Side-chain substitutions in a minibinder against the XerC 2 core-binding domain

The binder covers a mostly helical surface on the core-binding domain of tyrosine recombinase XerC 2 from Ralstonia nicotianae, where exposed leucines and aromatic rings lie among polar and charged side chains. All structures here are computed, and every verdict on binding comes from a prediction of the interface rather than a measurement.

Target sequence: LVLTRYMEAHFEALLVTGYSADTVRARRISIRRFIVWCEERGIAQPADVTRAVLERYQRHLFYYRKPNGAPLTLGSQHGALAPLKTWFKWLA

Starting binder, 72 residues: SSVFENLSKSEIEKAIKETKKAKKAKSSSEELAKKLVEVFGPDNYFLFFFDYGELLVDNDKDELIKEFEKEL

Modelled complex:
Amino acid sequence: LVLTRYMEAHFEALLVTGYSADTVRARRISIRRFIVWCEERGIAQPADVTRAVLERYQRHLFYYRKPNGAPLTLGSQHGALAPLKTWFKWLA
Amino acid sequence: SSVFENLSKSEIEKAIKETKKAKKAKSSSEELAKKLVEVFGPDNYFLFFFDYGELLVDNDKDELIKEFEKEL
């Protein structure tokens, strides 16, 4: 819940500075998946979201397999990580 | 502070060699990534991808070689 509130504040800042609604929507999906992953592991506060946590999430994405058995492409892995790296920098 | 602190010069030279081979063969980013996992090992590959993954995704092999050569 706390992470979700910080995510919403981040998106309001992006919209005010001129990011498109489509960009914000795509970033919301990526960040929301990360927040769920964090909460399942007891990572609930912004201060707990460290570089090490992001690196662990990257390993999770690398080994993730879709229901059809296929891995995520490198583009999908990077696309999921890039908004998080920006959001993590904003939270600092 | 960088992944290169964990890599030997031999590993960096091997990464350059594999990237040059991938450039000549016009290999995909995924094919090169597999080679880099073998060269660096998985832990160092993940640190590399965290900081330099954009170059790999964009298939920018010339820029990758340039970044590796800085560390020799």
């Amino acid at each position: 819940l706390v992470l979700t509130r910080y995510m919403e504040a981040h998106f309001e800042a992006l919209l005010v500075t001129g990011y498109s609604a489509d960009t914000v929507r795509a970033r919301r999906i990526s960040i929301r998946r990360f927040i769920v992953w964090c909460e399942e592991r007891g990572i609930a506060q912004p201060a707990d979201v460290t570089r090490a946590v992001l690196e662990r999430y990257q390993r999770h994405l690398f080994y993730y397999r879709k229901p059809n058995g296929a891995p995520l492409t490198l583009g999908s892995q990077h696309g999921a990580l890039a908004p998080l790296k920006t959001w993590f920098k904003w939270l600092a | 502070s960088s992944v290169f602190e964990n890599l030997s010069k031999s590993e960096i030279e091997k990464a350059i060699k594999e990237t040059k081979k991938a450039k000549k063969a016009k290999s995909s980013s995924e094919e090169l990534a597999k080679k880099l996992v073998e060269v660096f090992g998985p832990d160092n590959y993940f640190l590399f991808f965290f900081d330099y993954g954009e170059l790999l995704v964009d298939n920018d092999k010339d820029e990758l070689i340039k970044e590796f050569e800085k560390e020799l």

Initially, binder Glu30 and Ala33 in helix 2 join Phe49, Leu56 and Val57 in helix 3 around target Leu74. Binder Tyr45 and Phe46 meet target Phe62, while binder Phe50 lies against target Leu54, Glu55 and Lys85. Each design is compared with the parent sequence, meaning the best one so far.

1. The first design changes Leu56 to Met and underperforms the parent sequence in silico. Both side chains rest against target Leu74, so the contacts alone do not explain the difference. Branched leucine may fit this spot more snugly than flexible methionine.

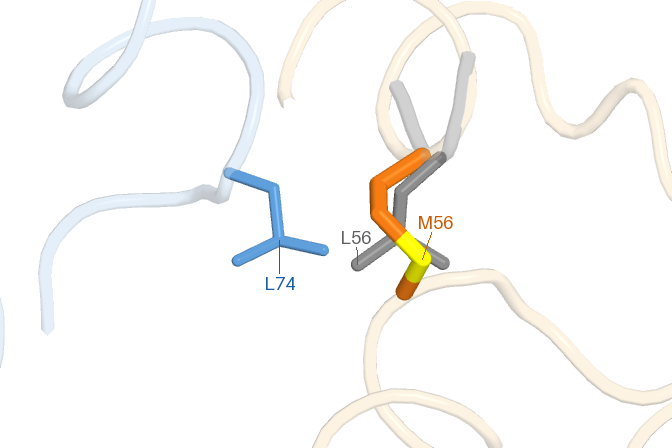
Leu56 to Met beside target Leu74, with the old side chain in gray, the new one in orange and target residues in blue. These views use one predicted model apiece and draw its polar contacts as dashes; the description keeps to bonds found in a majority of the models.

2. Changing Glu30 to Tyr, Val37 to Ala and Leu56 to Ala is predicted to diminish binding sharply. In the parent, Glu30 and Leu56 both touch target Leu74, and Val37 grazes target Phe62. No reliable complex emerges. Reshaping the surroundings of Leu74 is a plausible cause, but the substitutions cannot be judged separately.

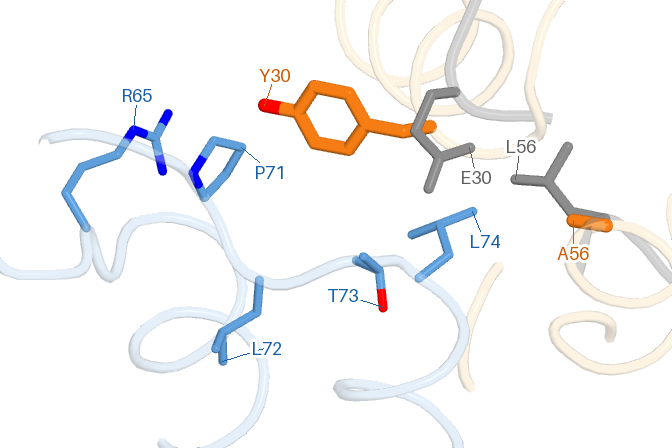
Glu30 to Tyr and Leu56 to Ala, with target Arg65, Pro71, Leu72, Thr73 and Leu74.

3. With Leu56 to Tyr alone, the design underperforms badly in silico. Leucine nestles against target Leu74, whereas the tyrosine variant cannot be placed with confidence. A long, rigid ring with a polar tip is probably ill suited to this small nonpolar site.

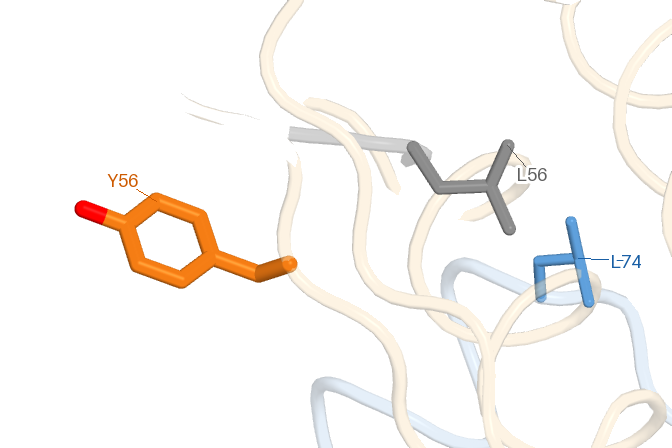
Leu56 to Tyr near target Leu74, with the variant laid onto the earlier design's pose.

4. Phe46 to Leu is predicted to boost binding. Leucine keeps the backbone hydrogen bond to target Gln58 and the packing against Gln58, Arg59 and Phe62, giving up only target Tyr63. Since it gains no partner, the benefit may come from a more comfortable fit of the smaller hydrophobic group. This design becomes the parent sequence.

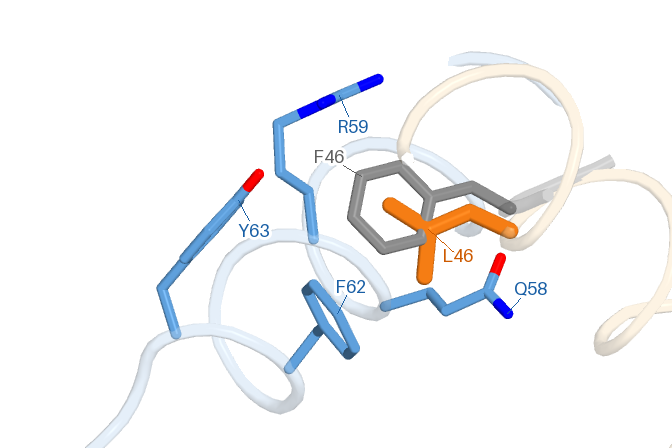
Phe46 to Leu among target Gln58, Arg59, Phe62 and Tyr63.

5. A design combining Glu30 to Val, Ala33 to His and Leu46 to Glu underperforms by a wide margin in silico, and its binding mode is uncertain. Histidine adds bulk where alanine sat against target Leu74, valine cannot make the glutamate's hydrogen bond, and Glu46 brings charge toward target Phe62. Their individual contributions are unresolved.

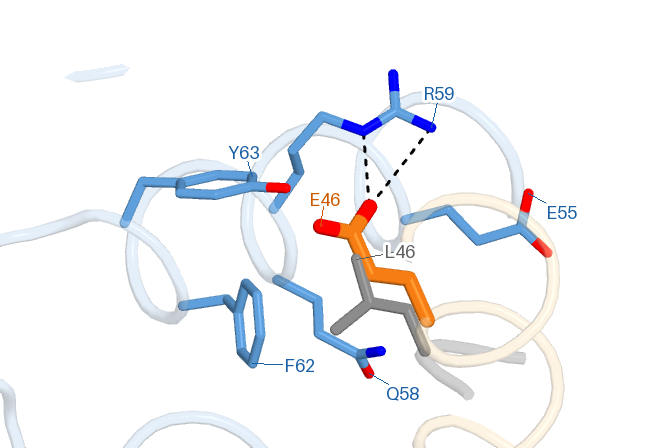
Leu46 to Glu, with target Glu55, Gln58, Arg59, Phe62 and Tyr63.

6. Together, Ala33 to Thr, Asp43 to Leu and Glu54 to Asp are predicted to diminish binding greatly. The parent uses these positions to touch target Leu74, form a salt bridge with target Arg59 and lean on target His78, respectively. The variant has no dependable pose. Leucine cannot pair with arginine's charge, which may matter, although this design does not isolate it.

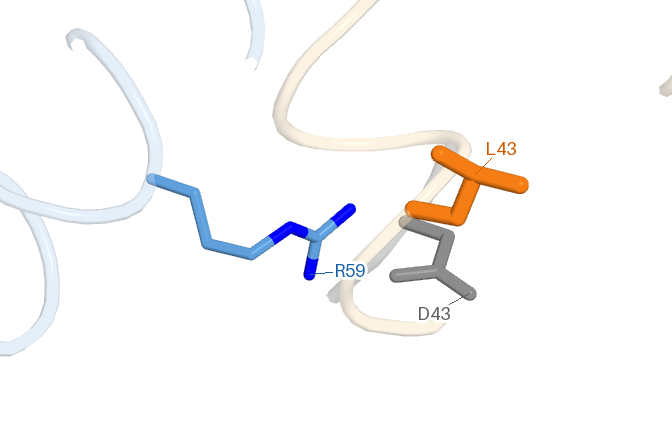
Asp43 to Leu near target Arg59, with the variant superimposed on the earlier design's pose.

7. Replacing Phe50 with Glu gives a design that heavily underperforms in silico. The phenyl ring had covered target Arg51, Leu54, Glu55, Gln58 and Lys85. Glutamate keeps the backbone hydrogen bond to Lys85 and forms a salt bridge with Arg51, which binder Asp51 loses. However, it also sits near the like charge of target Glu55. The new ion pair apparently cannot repay that repulsion and the lost packing.

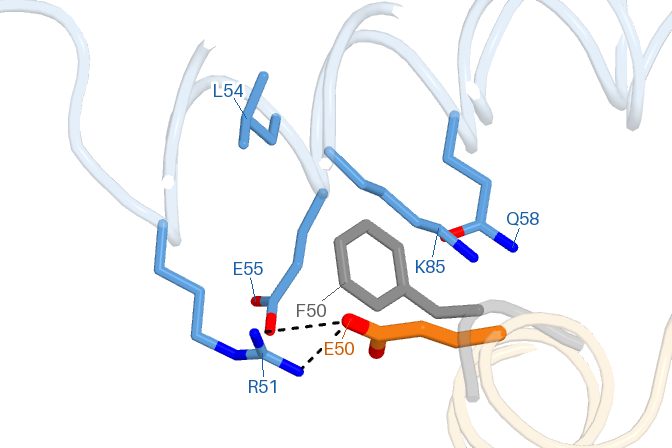
Phe50 to Glu, surrounded by target Arg51, Leu54, Glu55, Gln58 and Lys85.

8. Glu54 to Lys is predicted to diminish binding steeply. The glutamate lies against target His78, and with lysine there is no trustworthy model of the complex. Charge reversal is a reasonable suspect, since this target face already carries several basic residues.

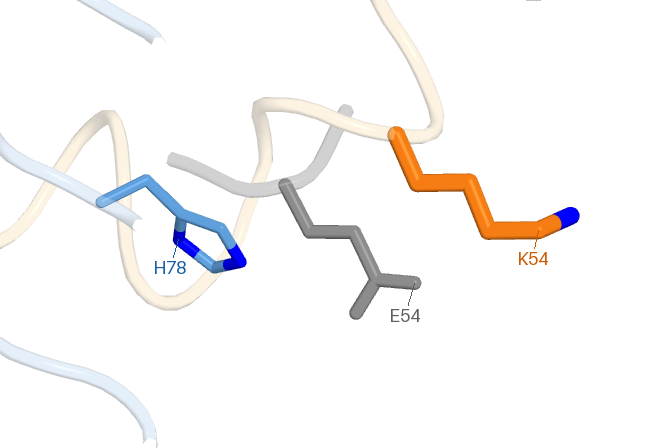
Glu54 to Lys beside target His78, with the variant placed on the earlier design's pose.

9. The design with Leu46 to Lys, Phe49 to Tyr and Phe50 to Leu strongly underperforms in silico, leaving its placement unresolved. It brings a positive charge near target Arg59, adds a hydroxyl to the ring that meets target Leu74, Gln77, His78 and Leu81, and shrinks the group covering target Leu54. Any of these could be costly.

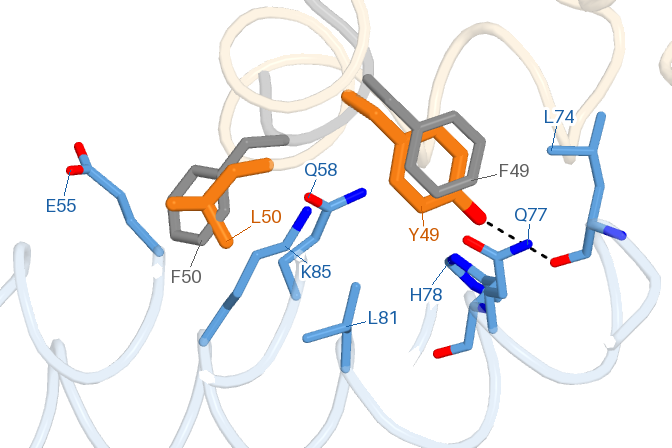
Phe50 to Leu and Phe49 to Tyr, with target Glu55, Gln58, Leu74, Gln77, His78, Leu81 and Lys85.

10. A large drop in binding is predicted when Phe49 goes to Leu, Glu54 to Leu and Val57 to Asn. All three original residues touch target His78, and Phe49 and Val57 also meet target Leu74. No convincing pose remains. Removing a ring, a negative charge and a nonpolar branch together probably spoils this patch, but no single substitution can be blamed.

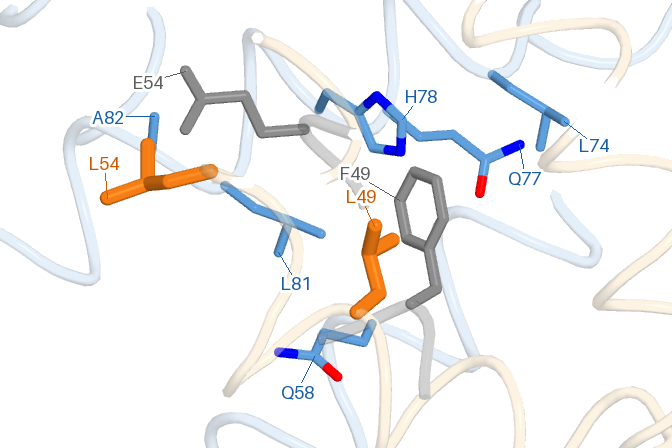
Phe49 to Leu and Glu54 to Leu, with target Gln58, Leu74, Gln77, His78, Leu81 and Ala82.

11. Leu46 to Trp underperforms the parent sequence severely in silico. Leucine fits against target Gln58, Arg59 and Phe62, while tryptophan yields no credible complex. The order of leucine, then phenylalanine, then tryptophan suggests that space here is limited.

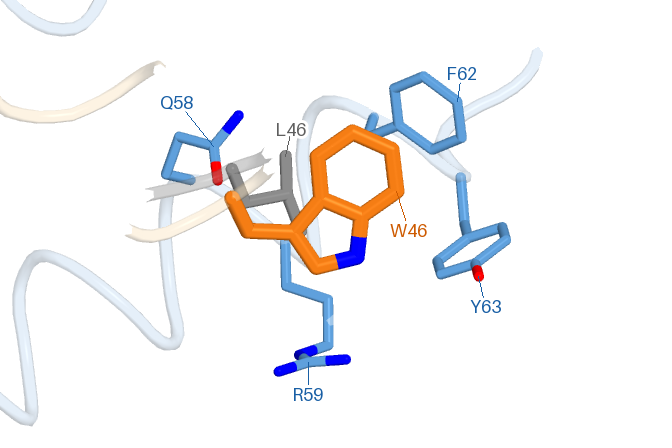
Leu46 to Trp, with target Gln58, Arg59, Phe62 and Tyr63.

12. Exchanging Asp43 for Ser is predicted to diminish binding substantially. The salt bridge to target Arg59 gives way to a hydrogen bond with target Glu55, and the binder shifts. Binder Tyr45 moves from target Phe62 to Gln58. Binder Leu46 picks up target Leu54 and Glu55 but loses its backbone hydrogen bond, and binder Glu30 loses its bond to target Leu74. The aspartate therefore seems to hold the binder in register.

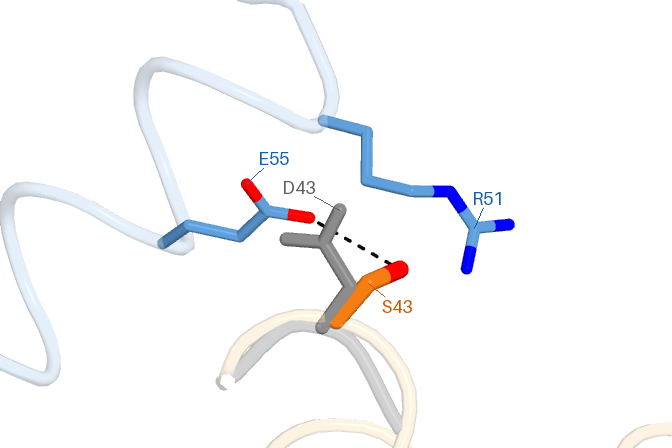
Asp43 to Ser near target Arg51 and Glu55, with the old binder laid onto the new pose.

13. With Val57 to Ile, the design performs about as well as the parent sequence in silico. Isoleucine retains target Leu74 and His78 but leaves Gly75. Nearby, target Leu81 passes from binder Phe49 to Phe50, and Phe49 also releases target Gln77. The extra carbon seems to redistribute packing without net gain, so valine stays.

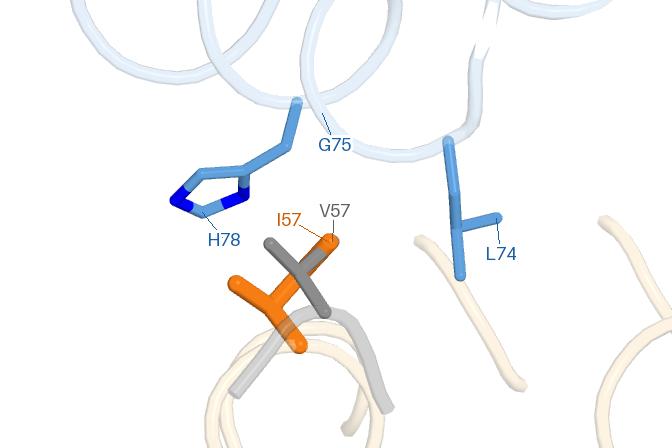
Val57 to Ile beside target Leu74, Gly75 and His78.

14. The combination of Val37 to Leu, Pro42 to Glu and Phe50 to Trp outperforms the parent sequence in silico. Leu37 packs against target Phe62, which valine hardly reached. Where proline only brushed target Tyr63, Glu42 hydrogen-bonds to it, lies along both aromatic rings and forms a salt bridge with target Arg59. Trp50 keeps target Leu54, Gln58 and Lys85 and trades Arg51 and Glu55 for Leu81, while binder Asp51 loses its salt bridge to Arg51. Fuller nonpolar coverage and charge pairing could both help, so the credit is shared. All three substitutions enter the parent sequence.

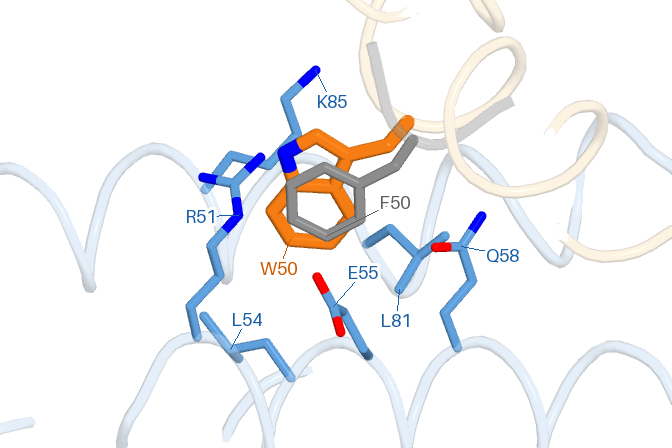
Phe50 to Trp, with target Arg51, Leu54, Glu55, Gln58, Leu81 and Lys85.

15. Shortening Glu30 to Asp leaves predicted binding essentially unchanged. Glutamate packs against target Leu74 and hydrogen-bonds to its backbone, whereas aspartate scarcely reaches it. That bond appears dispensable in this setting, perhaps because water can replace it. The parent keeps Glu30.

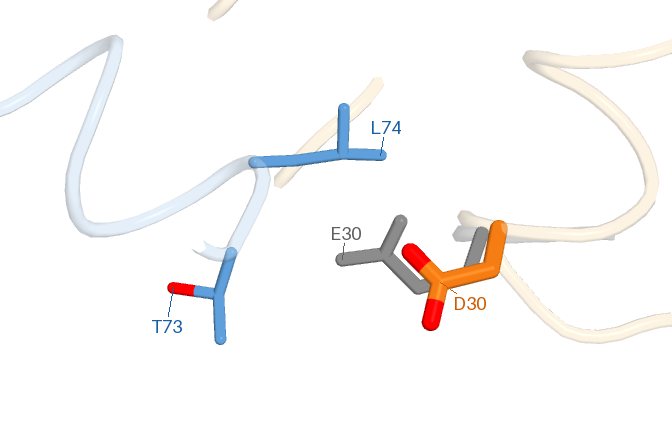
Glu30 to Asp near target Thr73 and Leu74.

16. Gly53 to Leu is predicted to diminish binding considerably. Glycine makes only glancing contact with target His78, while leucine presses against His78, Leu81 and Ala82. Binder Trp50 and Asp51 now engage target Arg51, but binder Glu54 leaves His78 and Val57 leaves target Gly75. Despite its added contacts, leucine probably acts as a wedge where the helices need to approach closely.

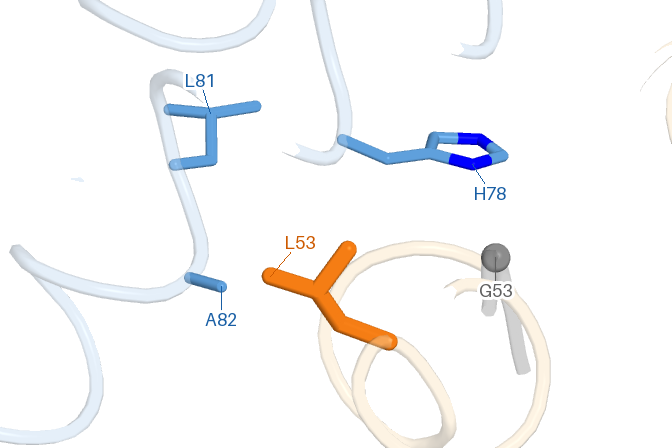
Gly53 to Leu against target His78, Leu81 and Ala82.

17. A design carrying Leu46 to Pro, Glu54 to Asp and Leu56 to Asn underperforms drastically in silico, with no reliable docking arrangement. Proline may distort helix 3 just where its backbone bonds to target Gln58. Asparagine puts a polar group beside target Leu74, and aspartate has less reach toward target His78. This design alone cannot separate those effects.

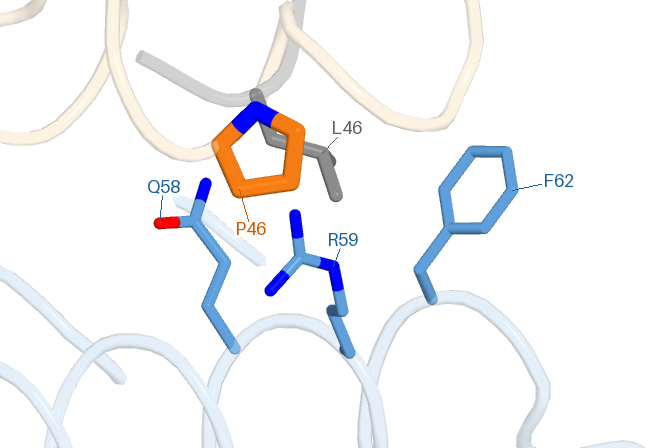
Leu46 to Pro, with target Gln58, Arg59 and Phe62.

18. On its own, Glu54 to Asp performs on a par with the parent sequence in silico, and Glu54 is retained. Packing against target His78 all but disappears, yet the negative charge remains. Set beside the lysine variant, this suggests that charge matters more than reach. It also points to Pro46, Asn56 or both as the likely problem in design 17.

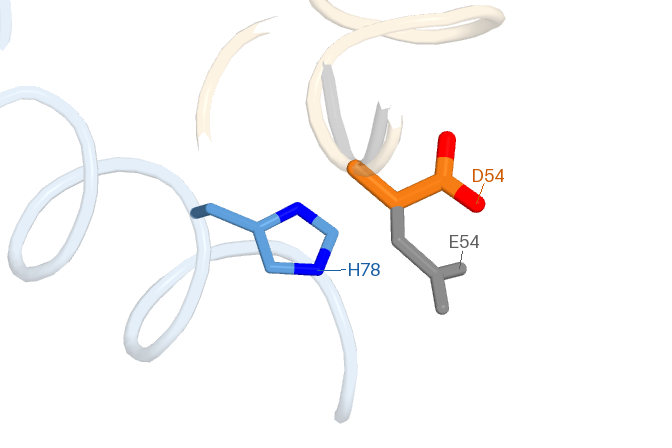
Glu54 to Asp beside target His78.

The best sequence overall is design 14, which carries Val37 to Leu, Pro42 to Glu, Phe46 to Leu and Phe50 to Trp. It far outperforms the starting binder in silico, and its interface is predicted with confidence.

Final binder: SSVFENLSKSEIEKAIKETKKAKKAKSSSEELAKKLLEVFGEDNYLLFFWDYGELLVDNDKDELIKEFEKEL

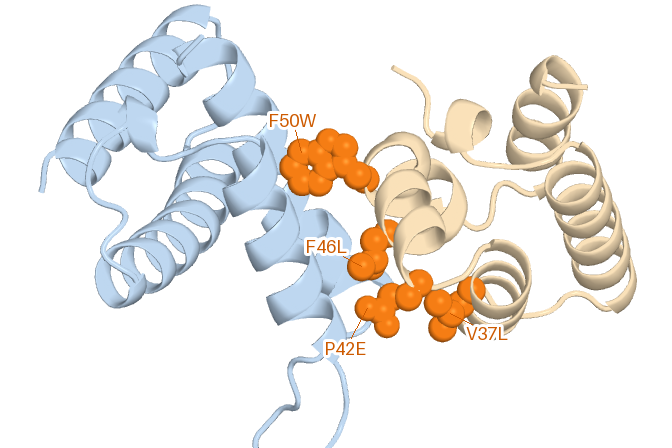
The whole final complex, with the target in pale blue, the binder in pale orange and side chains that differ from the start as orange spheres.

For this target, the predictions favor nonpolar packing of carefully matched size. Target Leu74 is enclosed by binder Ala33, Phe49, Leu56 and Val57. Leucine is preferred at 56 over methionine or tyrosine, while 57 accepts valine or isoleucine. Against target Gln58, Arg59 and Phe62, binder position 46 does best with leucine and should not grow to tryptophan. Position 50 suits a large aromatic over target Leu54 and Lys85, with glutamate a poor replacement. Trp50, Leu37 and Glu42 are supported only as a group.

The predictions also favor acidic residues at particular sites: binder Asp43, joined by Glu42, opposite target Arg59, and either glutamate or aspartate, rather than lysine, at binder position 54 near target His78. Binder position 30 tolerates either acid. Position 53 is best left as glycine, because filling that gap with leucine adds contacts yet lowers predicted binding.